# Tuning an antibody against a Gemmiger DUF739 protein

The target is a DUF739 family protein from Gemmiger, and the sequence used may be just one domain of it. The site is a mostly helical surface with adjoining loops, and the binder is an antibody Fv.

Target: MKGSYRELHSAIIRAGFTCSNLASAIGISPQALSHKMNGYSLFTTKEIARIGKVLNIPKNDYYTIFIEPLT

Starting design: VH: EVQLVESGPSLVKPSQTLSLTCSVTGDSITSDAWNWIRKFPGNKLEFMGYIFSGYYTYYKPSLKSRISITRDTSKNQYFLQLNSVTAEDTATYYCAREEWDDESGVWIIKYWGQGTSVTVSS VL: DIQMTQTTSSLSASLGDGITISCRASQDIGKFLNWYQQKPDGTVKLLIYYASRLQSGVPSRFSGSGSGTDYSLTISNLEQEDIATYFCQQGEYNPTTFGGGTKLEIK

Backbone model:
């Protein structure tokens, strides 16, 4: 299932963000974030790092949130 | 080479606002996380908060009601305001750059300023 | 908040000796543990990150180890320039927290 970032979406909601204000906080457009979360483009490592910082994602959760959707 | 320099008053009266500036050279404050950390008498370090790339702030919860971290990208500076200070806020204040490390996959507080000493006293 | 404990606040050792500084976290921090050196003049330098990785430019006589809740910094072949206070720091959970520091003196 391409672009199935369910765990990322869950993390966004738990942190009290919307996709729009997450995009703003990490310095990309809402459209760019939407494309990446729907699987039309890939997150860069720098984007993953910035999302993890803003959402306070522990290192142990990175694989589940960002890598599992690619497999 | 990234350099950070803290500046501001060395003496602040109780109940006033402590205002400090971190001046950054060698990289832009619009990338990475930019921290304020203080060291109390007795050598205890306390993380206070950071501003991430000029968009998002995170504050230590115990300070959240009194702290503000802002920036001026045109001057490549970021700022600390700490309201309603008491003698317990007497400390050396550091600004510090936190950056991503690809190998370990974590954010690391790596470069520190020299520190500026602030006394809160009548 | 995660409590970081350095039970030894002060150490005295001779040039050429080895020493070990311990740091304990109040819960598992997944090796997200860093070590900092603060020189007497107040300057702060990262030594070790992610428990055991040596920061660029730091002498190899510094090493770190540990996992879970228990971590150590080892300094072998002590030199005069190693006079400093050493702090551990956990970064797994916000807010990041520091140990109380261990002051090293060379006799």
């Amino acid at each position: 299932m391409k672009g199935s970032y369910r765990e990322l979406h869950s993390a966004i909601i738990r942190a009290g963000f919307t996709c729009s204000n997450l995009a703003s906080a990490i310095g990309i457009s809402p459209q760019a974030l939407s494309h990446k979360m729907n699987g039309y483009s890939l997150f860069t490592t720098k984007e993953i790092a910035r999302i993890g910082k803003v959402l306070n994602i522990p290192k142990n959760d990175y694989y589940t949130i960002f890598i599992e959707p690619l497999t | 080479e990234v350099q950070l320099v803290e500046s501001g008053p060395s003496l602040v009266k109780p109940s006033q606002t402590l205002s400090l500036t971190c001046s950054v050279t060698g990289d832009s404050i619009t990338s990475d996380a930019w921290n304020w950390i203080r060291k109390f008498p007795g050598n205890k370090l306390e993380f206070m908060g950071y501003i991430f790339s000029g968009y998002y702030t995170y504050y230590k919860p115990s300070l959240k009601s009194r702290i503000s971290i802002t920036r001026d990208t045109s001057k490549n500076q970021y700022f600390l305001q700490l309201n309603s200070v008491t003698a317990e806020d007497t400390a050396t204040y550091y600004c510090a750059r936190e950056e991503w490390d690809d190998e370990s996959g974590v954010w690391i507080i790596k470069y520190w300023g020299q520190g500026t000493s602030v006394t809160v006293s009548s | 908040d995660i409590q970081m404990t350095q039970t030894t606040s002060s150490l005295s050792a001779s040039l050429g000796d080895g020493i070990t500084i311990s740091c304990r976290a109040s819960q598992d921090i997944g090796k997200f543990l860093n070590w900092y050196q603060q020189k007497p003049d107040g300057t702060v330098k990262l030594l070790i990150y992610y428990a055991s990785r040596l920061q660029s430019g730091v002498p190899s006589r510094f090493s770190g180890s540990g996992s879970g809740t228990d971590y150590s910094l080892t300094i072998s072949n002590l030199e005069q320039e190693d006079i400093a206070t050493y702090f551990c720091q956990q970064g797994e959970y916000n807010p990041t927290t520091f140990g109380g520091g261990t002051k090293l003196e060379i006799k």

Residues are numbered sequentially along each chain. Every structure here, like every gain, loss or tie, is a computational estimate rather than a measurement.

At the start, heavy Glu98 forms a salt bridge with target Lys53, while heavy Tyr50, Phe52 and Trp107 pack around that lysine. The light chain meets target Asn56, Pro58 and Lys59. Each step mutates the working design, the best so far, and is judged against it.

## 1. Heavy Y55D, W100L and S104T

Q: What do heavy Y55D, W100L and S104T do?

A: The variant ranks far worse and cannot be placed confidently. The original residues meet target Ala25, Ala49 and Lys59, respectively. Putting a charge beside nonpolar Ala25 may be costly.

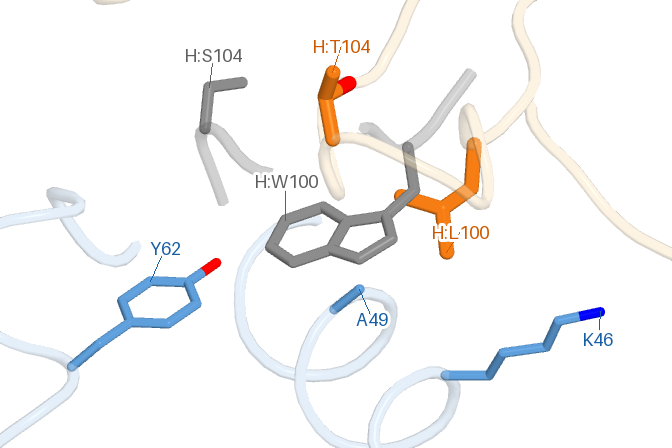
Heavy W100L and S104T near target Lys46, Ala49 and Tyr62, with old side chains gray, new ones orange and target residues blue. Each close-up shows one of several predicted models, with close polar atoms joined by dashes; the text goes by what most predictions agree on, which may be fewer bonds.

## 2. Heavy Y55H and E98W, light E92H

Q: How do heavy Y55H and E98W fare with light E92H?

A: They rank far worse, leaving no reliable pose. Tryptophan cannot keep the salt bridge to target Lys53, a plausible cause, although the residues facing target Ala25 and Pro58 change too.

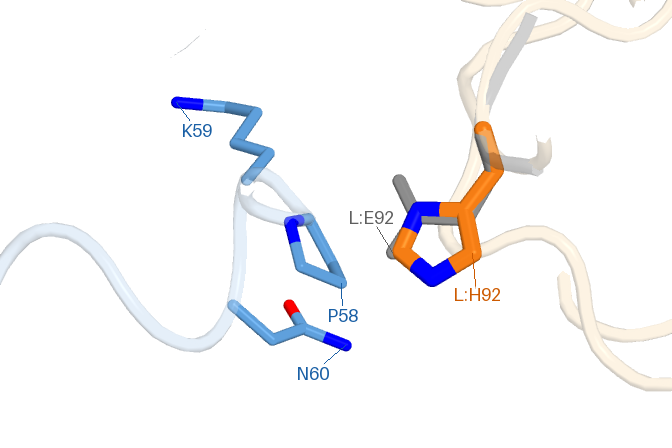
Light E92H, overlaid on the earlier pose, near target Pro58, Lys59 and Asn60.

## 3. Heavy D32L, Y58F and E98G

Q: What follows from heavy D32L, Y58F and E98G?

A: Predicted affinity falls sharply, and the docking becomes uncertain. Heavy Asp32 and Tyr58 have little contact to lose, so suspicion falls on removing the carboxylate paired with target Lys53.

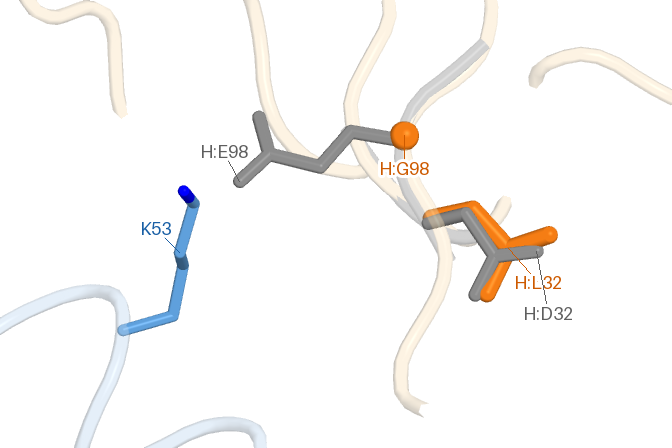
Heavy D32L and E98G, overlaid on the earlier pose, with target Lys53.

## 4. Heavy S53A, Y55I and Y56S

Q: What happens with heavy S53A, Y55I and Y56S in CDR-H2?

A: The modelled interface deteriorates. Isoleucine still rests on target Ala25, but alanine gives up the hydrogen bond to target Arg50, and serine reaches target Val54 without covering Phe17. Either loss could matter.

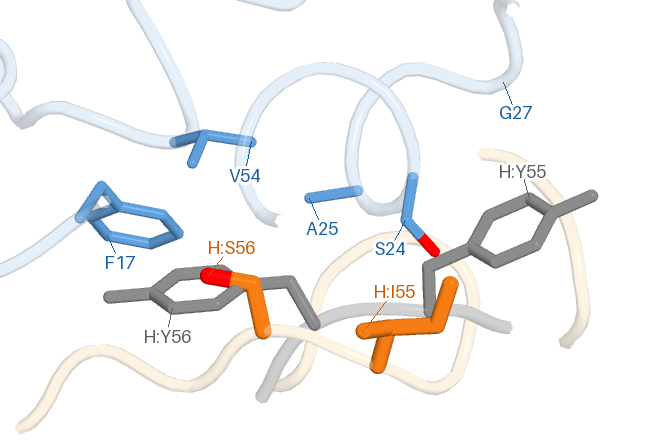
Heavy Y56S and Y55I near target Phe17, Ala25 and Val54.

## 5. Heavy D32L, Y55L and E98Q

Q: Where do heavy D32L, Y55L and E98Q rank?

A: Far worse, with no dependable placement. Glutamine keeps glutamate's shape without its charge, hinting that target Lys53 needs an acidic partner, though the accompanying mutations may contribute.

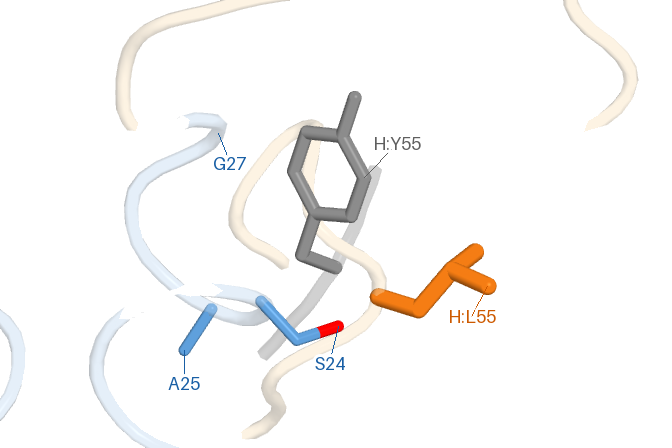
Heavy Y55L, overlaid on the earlier pose, near target Ser24, Ala25 and Gly27.

## 6. Heavy S31P

Q: What does heavy S31P do alone?

A: It ranks worse. Both residues only graze target Arg50, while elsewhere heavy Ser104 loses its backbone hydrogen bond to target Lys59. Proline may constrain CDR-H1 awkwardly, but the local contacts offer no explanation.

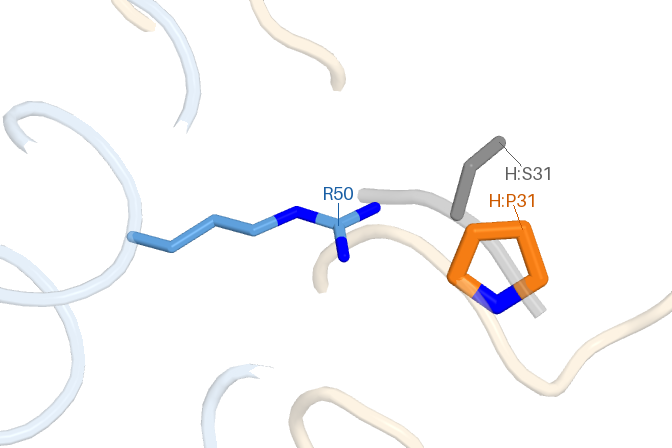
Heavy S31P beside target Arg50.

## 7. Heavy W100L, S104T and G105L

Q: How does CDR-H3 take heavy W100L, S104T and G105L?

A: The ranking is essentially unchanged, so the working design stays. Heavy Leu100 contacts target Lys46 and Ala49, and heavy Leu105 reaches target Thr45. Packing lost by CDR-H2 on target Ala25 and Val54 may offset these gains.

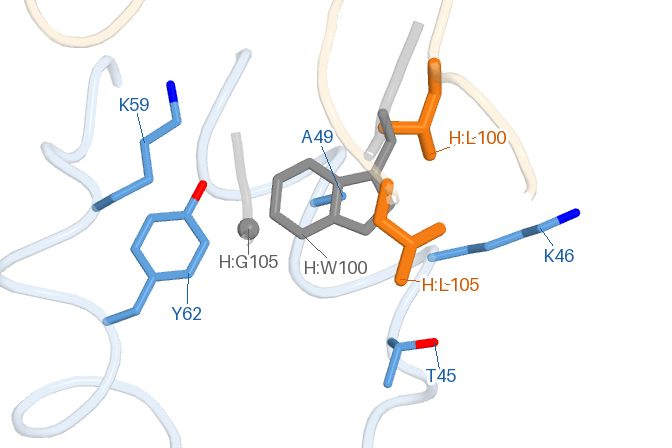
Heavy W100L and G105L near target Thr45, Lys46 and Ala49.

## 8. Heavy Y55F and Y56K, light N94Y

Q: What about heavy Y55F and Y56K with light N94Y?

A: This set is expected to reduce affinity greatly, and no clear pose emerges. Lysine probably suits the nonpolar target Phe17 and Val54 poorly, and the light chain gives up the asparagine that hydrogen-bonds to target Asn56.

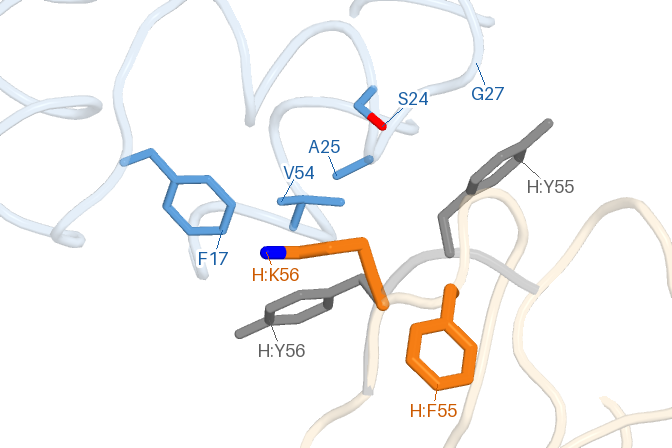
Heavy Y56K and Y55F, overlaid on the earlier pose, near target Phe17, Ala25 and Val54.

## 9. Heavy S53F, W100Y and D102N

Q: How do heavy S53F, W100Y and D102N compare?

A: They rank worse. Beforehand, the serine hydrogen-bonds to target Arg50, the tryptophan covers Ala49 and the aspartate brushes Thr45. The new pose is too uncertain to reveal which change matters.

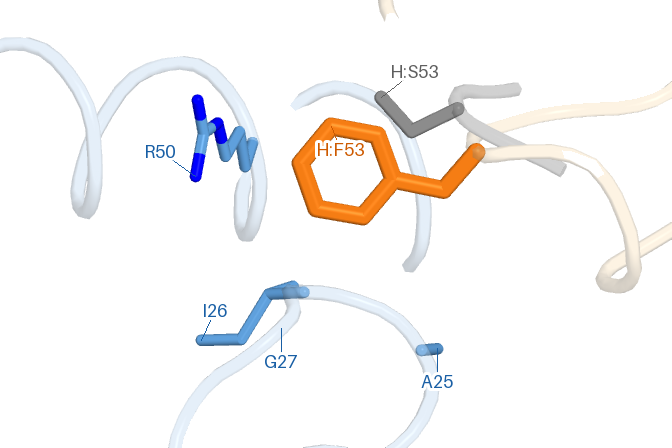
Heavy S53F near target Ile26, Gly27 and Arg50.

## 10. Heavy W100L and S104T, light E92Y

Q: What if light E92Y joins heavy W100L and S104T?

A: The design ranks far worse and lacks a trustworthy pose. The heavy pair is tolerated in step 7, which points toward replacing light Glu92 beside target Pro58, unless heavy G105L compensates in that step.

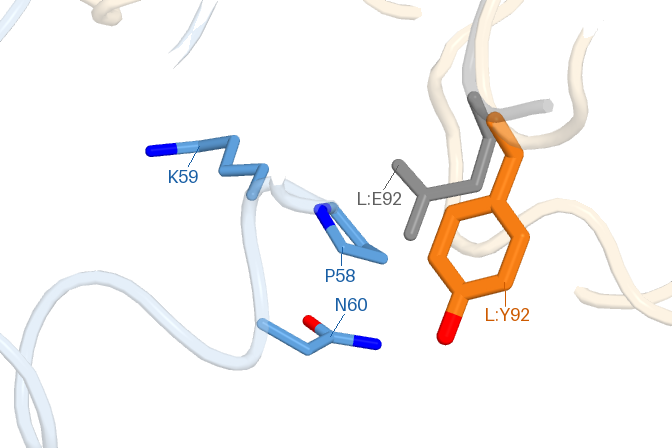
Light E92Y, overlaid on the earlier pose, near target Pro58, Lys59 and Asn60.

## 11. Heavy W107Y

Q: What comes of changing rings with heavy W107Y?

A: The modelled interface improves, and the mutation enters the working design. Tyrosine keeps the packing on target Ala49, Arg50 and Lys53, trading a hydrogen bond to the Ala49 backbone for one to Arg50. Heavy Trp100 also gains target Thr45 and Lys46, so the smaller ring may let CDR-H3 settle more snugly.

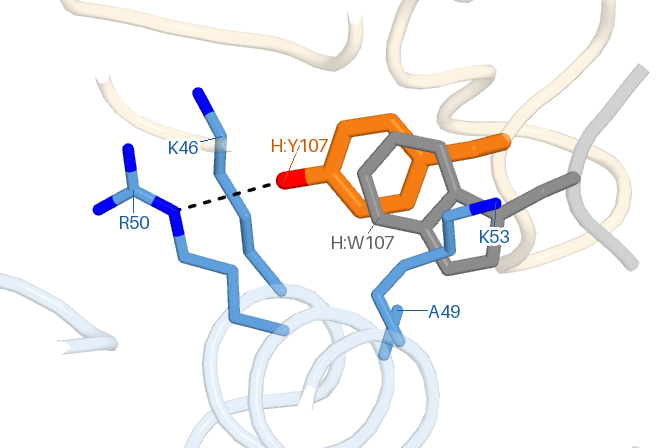
Heavy W107Y against target Ala49, Arg50 and Lys53.

## 12. Heavy Y50L and Y107E, light F32Y

Q: What is the effect of heavy Y50L and Y107E plus light F32Y?

A: Expected affinity drops steeply, with no settled pose. Both heavy tyrosines flank target Lys53, and Tyr50 also hydrogen-bonds to its backbone. Losing those rings probably outweighs adding a hydroxyl near target Lys59.

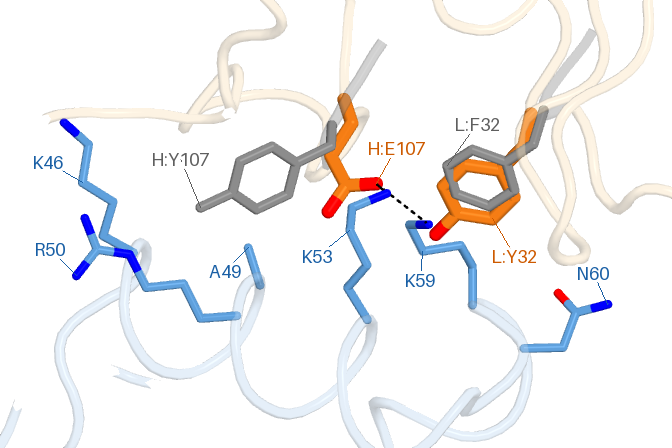
Heavy Y107E and light F32Y with target Arg50, Lys53 and Lys59.

## 13. Heavy S31D, A33Q and Y50L

Q: And heavy S31D, A33Q and Y50L?

A: These rank far worse, and the placement is unreliable. Heavy Tyr50 is again taken from target Lys53, while glutamine may crowd a spot where alanine just reaches that lysine.

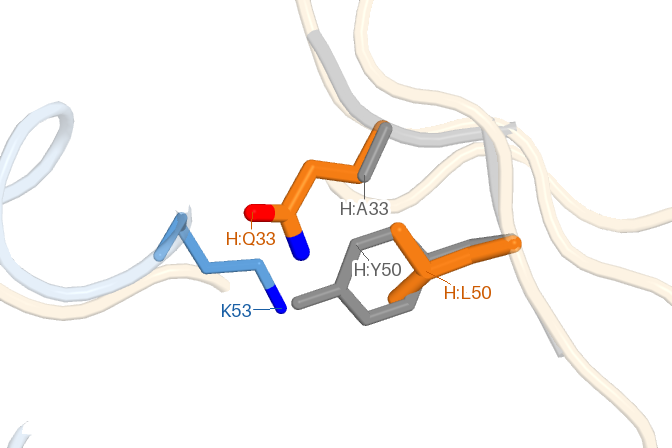
Heavy Y50L and A33Q, overlaid on the earlier pose, beside target Lys53.

## 14. Heavy S53F, G54S and W100L

Q: How do heavy S53F, G54S and W100L fare together?

A: They rank better, and all are carried forward. Phenylalanine lies across target Ile26, Gly27 and Arg50, where serine makes only glancing contact. Heavy Ser54 adds a hydrogen bond to the backbone of target Ala25, and leucine retains target Lys46 and Ala49.

Broader CDR-H2 coverage is a likely reason, but S53F also appears in the lower-ranked step 9, so context seems to matter.

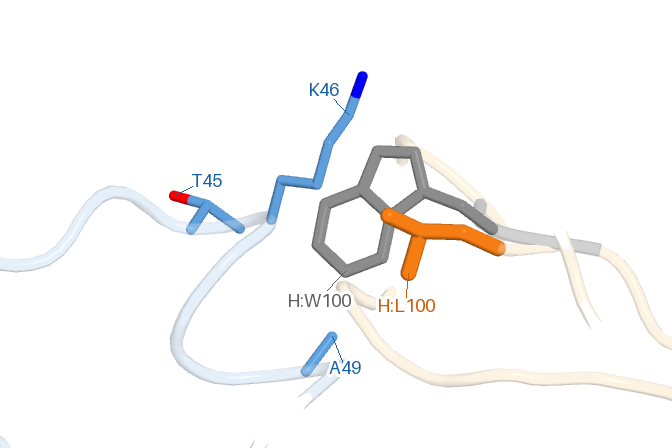
Heavy W100L near target Thr45, Lys46 and Ala49.

## 15. Heavy Y107W

Q: What happens when heavy Y107W restores tryptophan?

A: The design ranks worse, despite regaining the hydrogen bond to the backbone of target Ala49. By now tyrosine has no hydrogen bond to target Arg50, so its advantage more likely lies in fit.

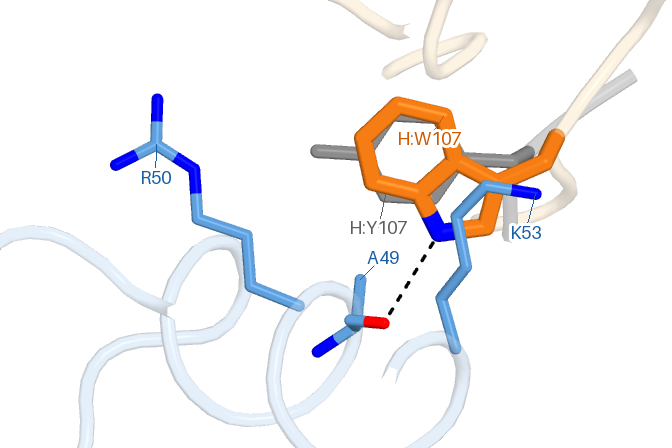
Heavy Y107W against target Ala49, Arg50 and Lys53.

## 16. Heavy F53Y, Y56L and V106Y

Q: What do heavy F53Y, Y56L and V106Y bring?

A: The modelled interface deteriorates badly. Heavy Tyr53 gains hydrogen bonds to target Arg50 and the Ile26 backbone but stops packing against Ile26 and Gly27. Heavy Leu56 loses target Ala25, while heavy Tyr106 adds target Tyr62. The new contacts apparently do not repay the lost packing.

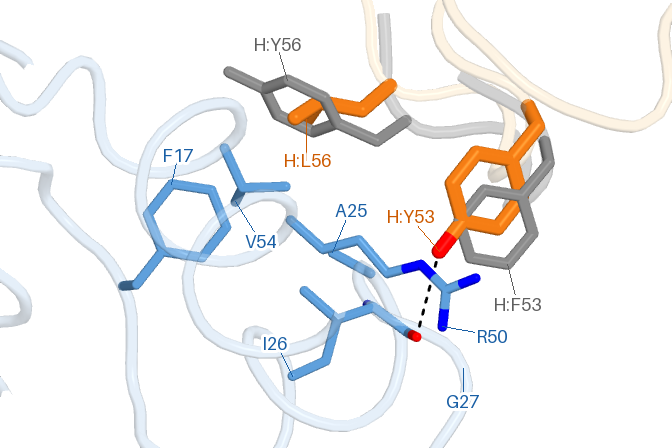
Heavy F53Y and Y56L near target Phe17, Ala25, Ile26 and Arg50.

## 17. Heavy D102E

Q: Does lengthening an acid with heavy D102E matter?

A: It is expected to reduce affinity. Neither residue holds a steady target contact. Light Phe32 slips off target Asn60, but the cause is unclear.

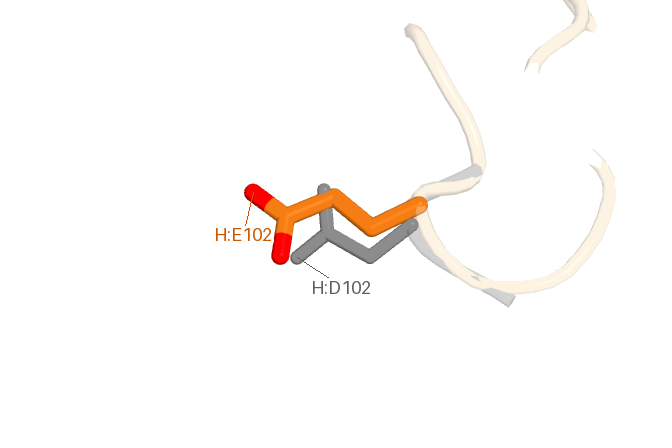
Heavy D102E, with no target residue near enough to draw.

## 18. Heavy A33S and G105L, light F32D

Q: What results from heavy A33S and G105L with light F32D?

A: The set is expected to enhance affinity and joins the working design. Leucine packs against target Thr45, Ala49 and Tyr62, a patch glycine hardly reaches. That may outweigh serine's looser contact with target Lys53 and the light chain's losses at target Lys59 and Asn60, though no mutation is tested alone.

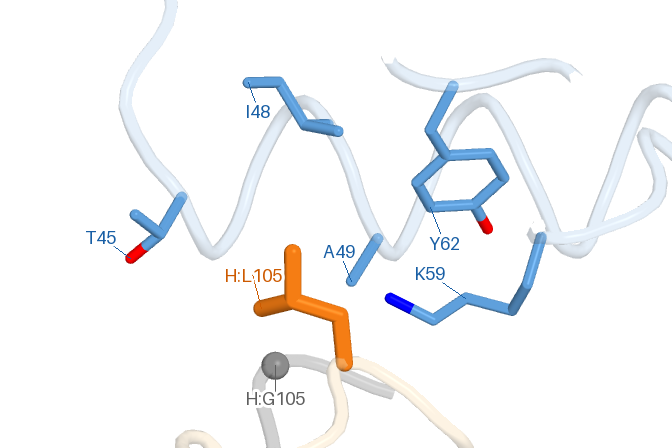
Heavy G105L near target Thr45, Ala49 and Tyr62.

## The resulting design

The best design comes from step 18 and ranks far better than the start, with a confidently predicted interface. It carries heavy A33S, S53F, G54S, W100L, G105L and W107Y, plus light F32D.

Final design: VH: EVQLVESGPSLVKPSQTLSLTCSVTGDSITSDSWNWIRKFPGNKLEFMGYIFFSYYTYYKPSLKSRISITRDTSKNQYFLQLNSVTAEDTATYYCAREELDDESLVYIIKYWGQGTSVTVSS VL: DIQMTQTTSSLSASLGDGITISCRASQDIGKDLNWYQQKPDGTVKLLIYYASRLQSGVPSRFSGSGSGTDYSLTISNLEQEDIATYFCQQGEYNPTTFGGGTKLEIK

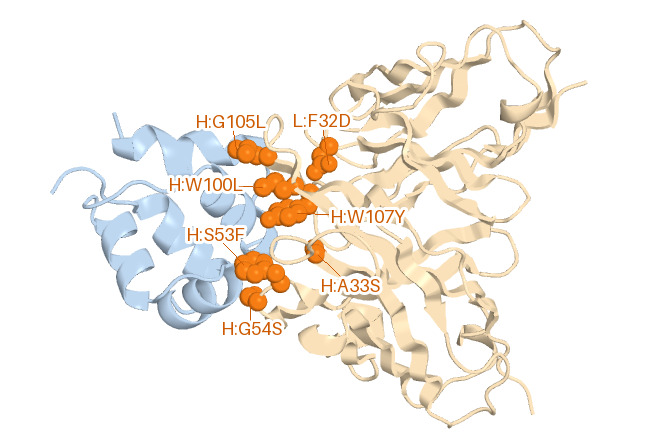
The final complex, with the target pale blue, the binder pale orange and side chains that differ from the start as orange spheres.

## What this target wants

The predictions favor an acid and a set of aromatic rings around target Lys53. Heavy Glu98 pairs with its charge, while heavy Tyr50, Phe52 and Tyr107 pack against it. Tyrosine over tryptophan at heavy 107 is the best-supported preference, tested alone in both directions.

On the flanks, where the evidence comes from combined mutations, they favor nonpolar coverage: heavy Phe53 over target Ile26 and Gly27, heavy Tyr56 over target Phe17 and Val54, and heavy Leu100 and Leu105 around target Ala49. Small polar residues supply hydrogen bonds, from heavy Ser54 to target Ala25 and from light Asn94 to target Asn56.

The models argue against removing the heavy Glu98 charge, stripping rings from heavy 50, 56 or 107, or putting a ring at light 92. Even peripheral mutations such as heavy S31P and D102E carry a predicted cost, and an added hydrogen bond does not guarantee a better rank.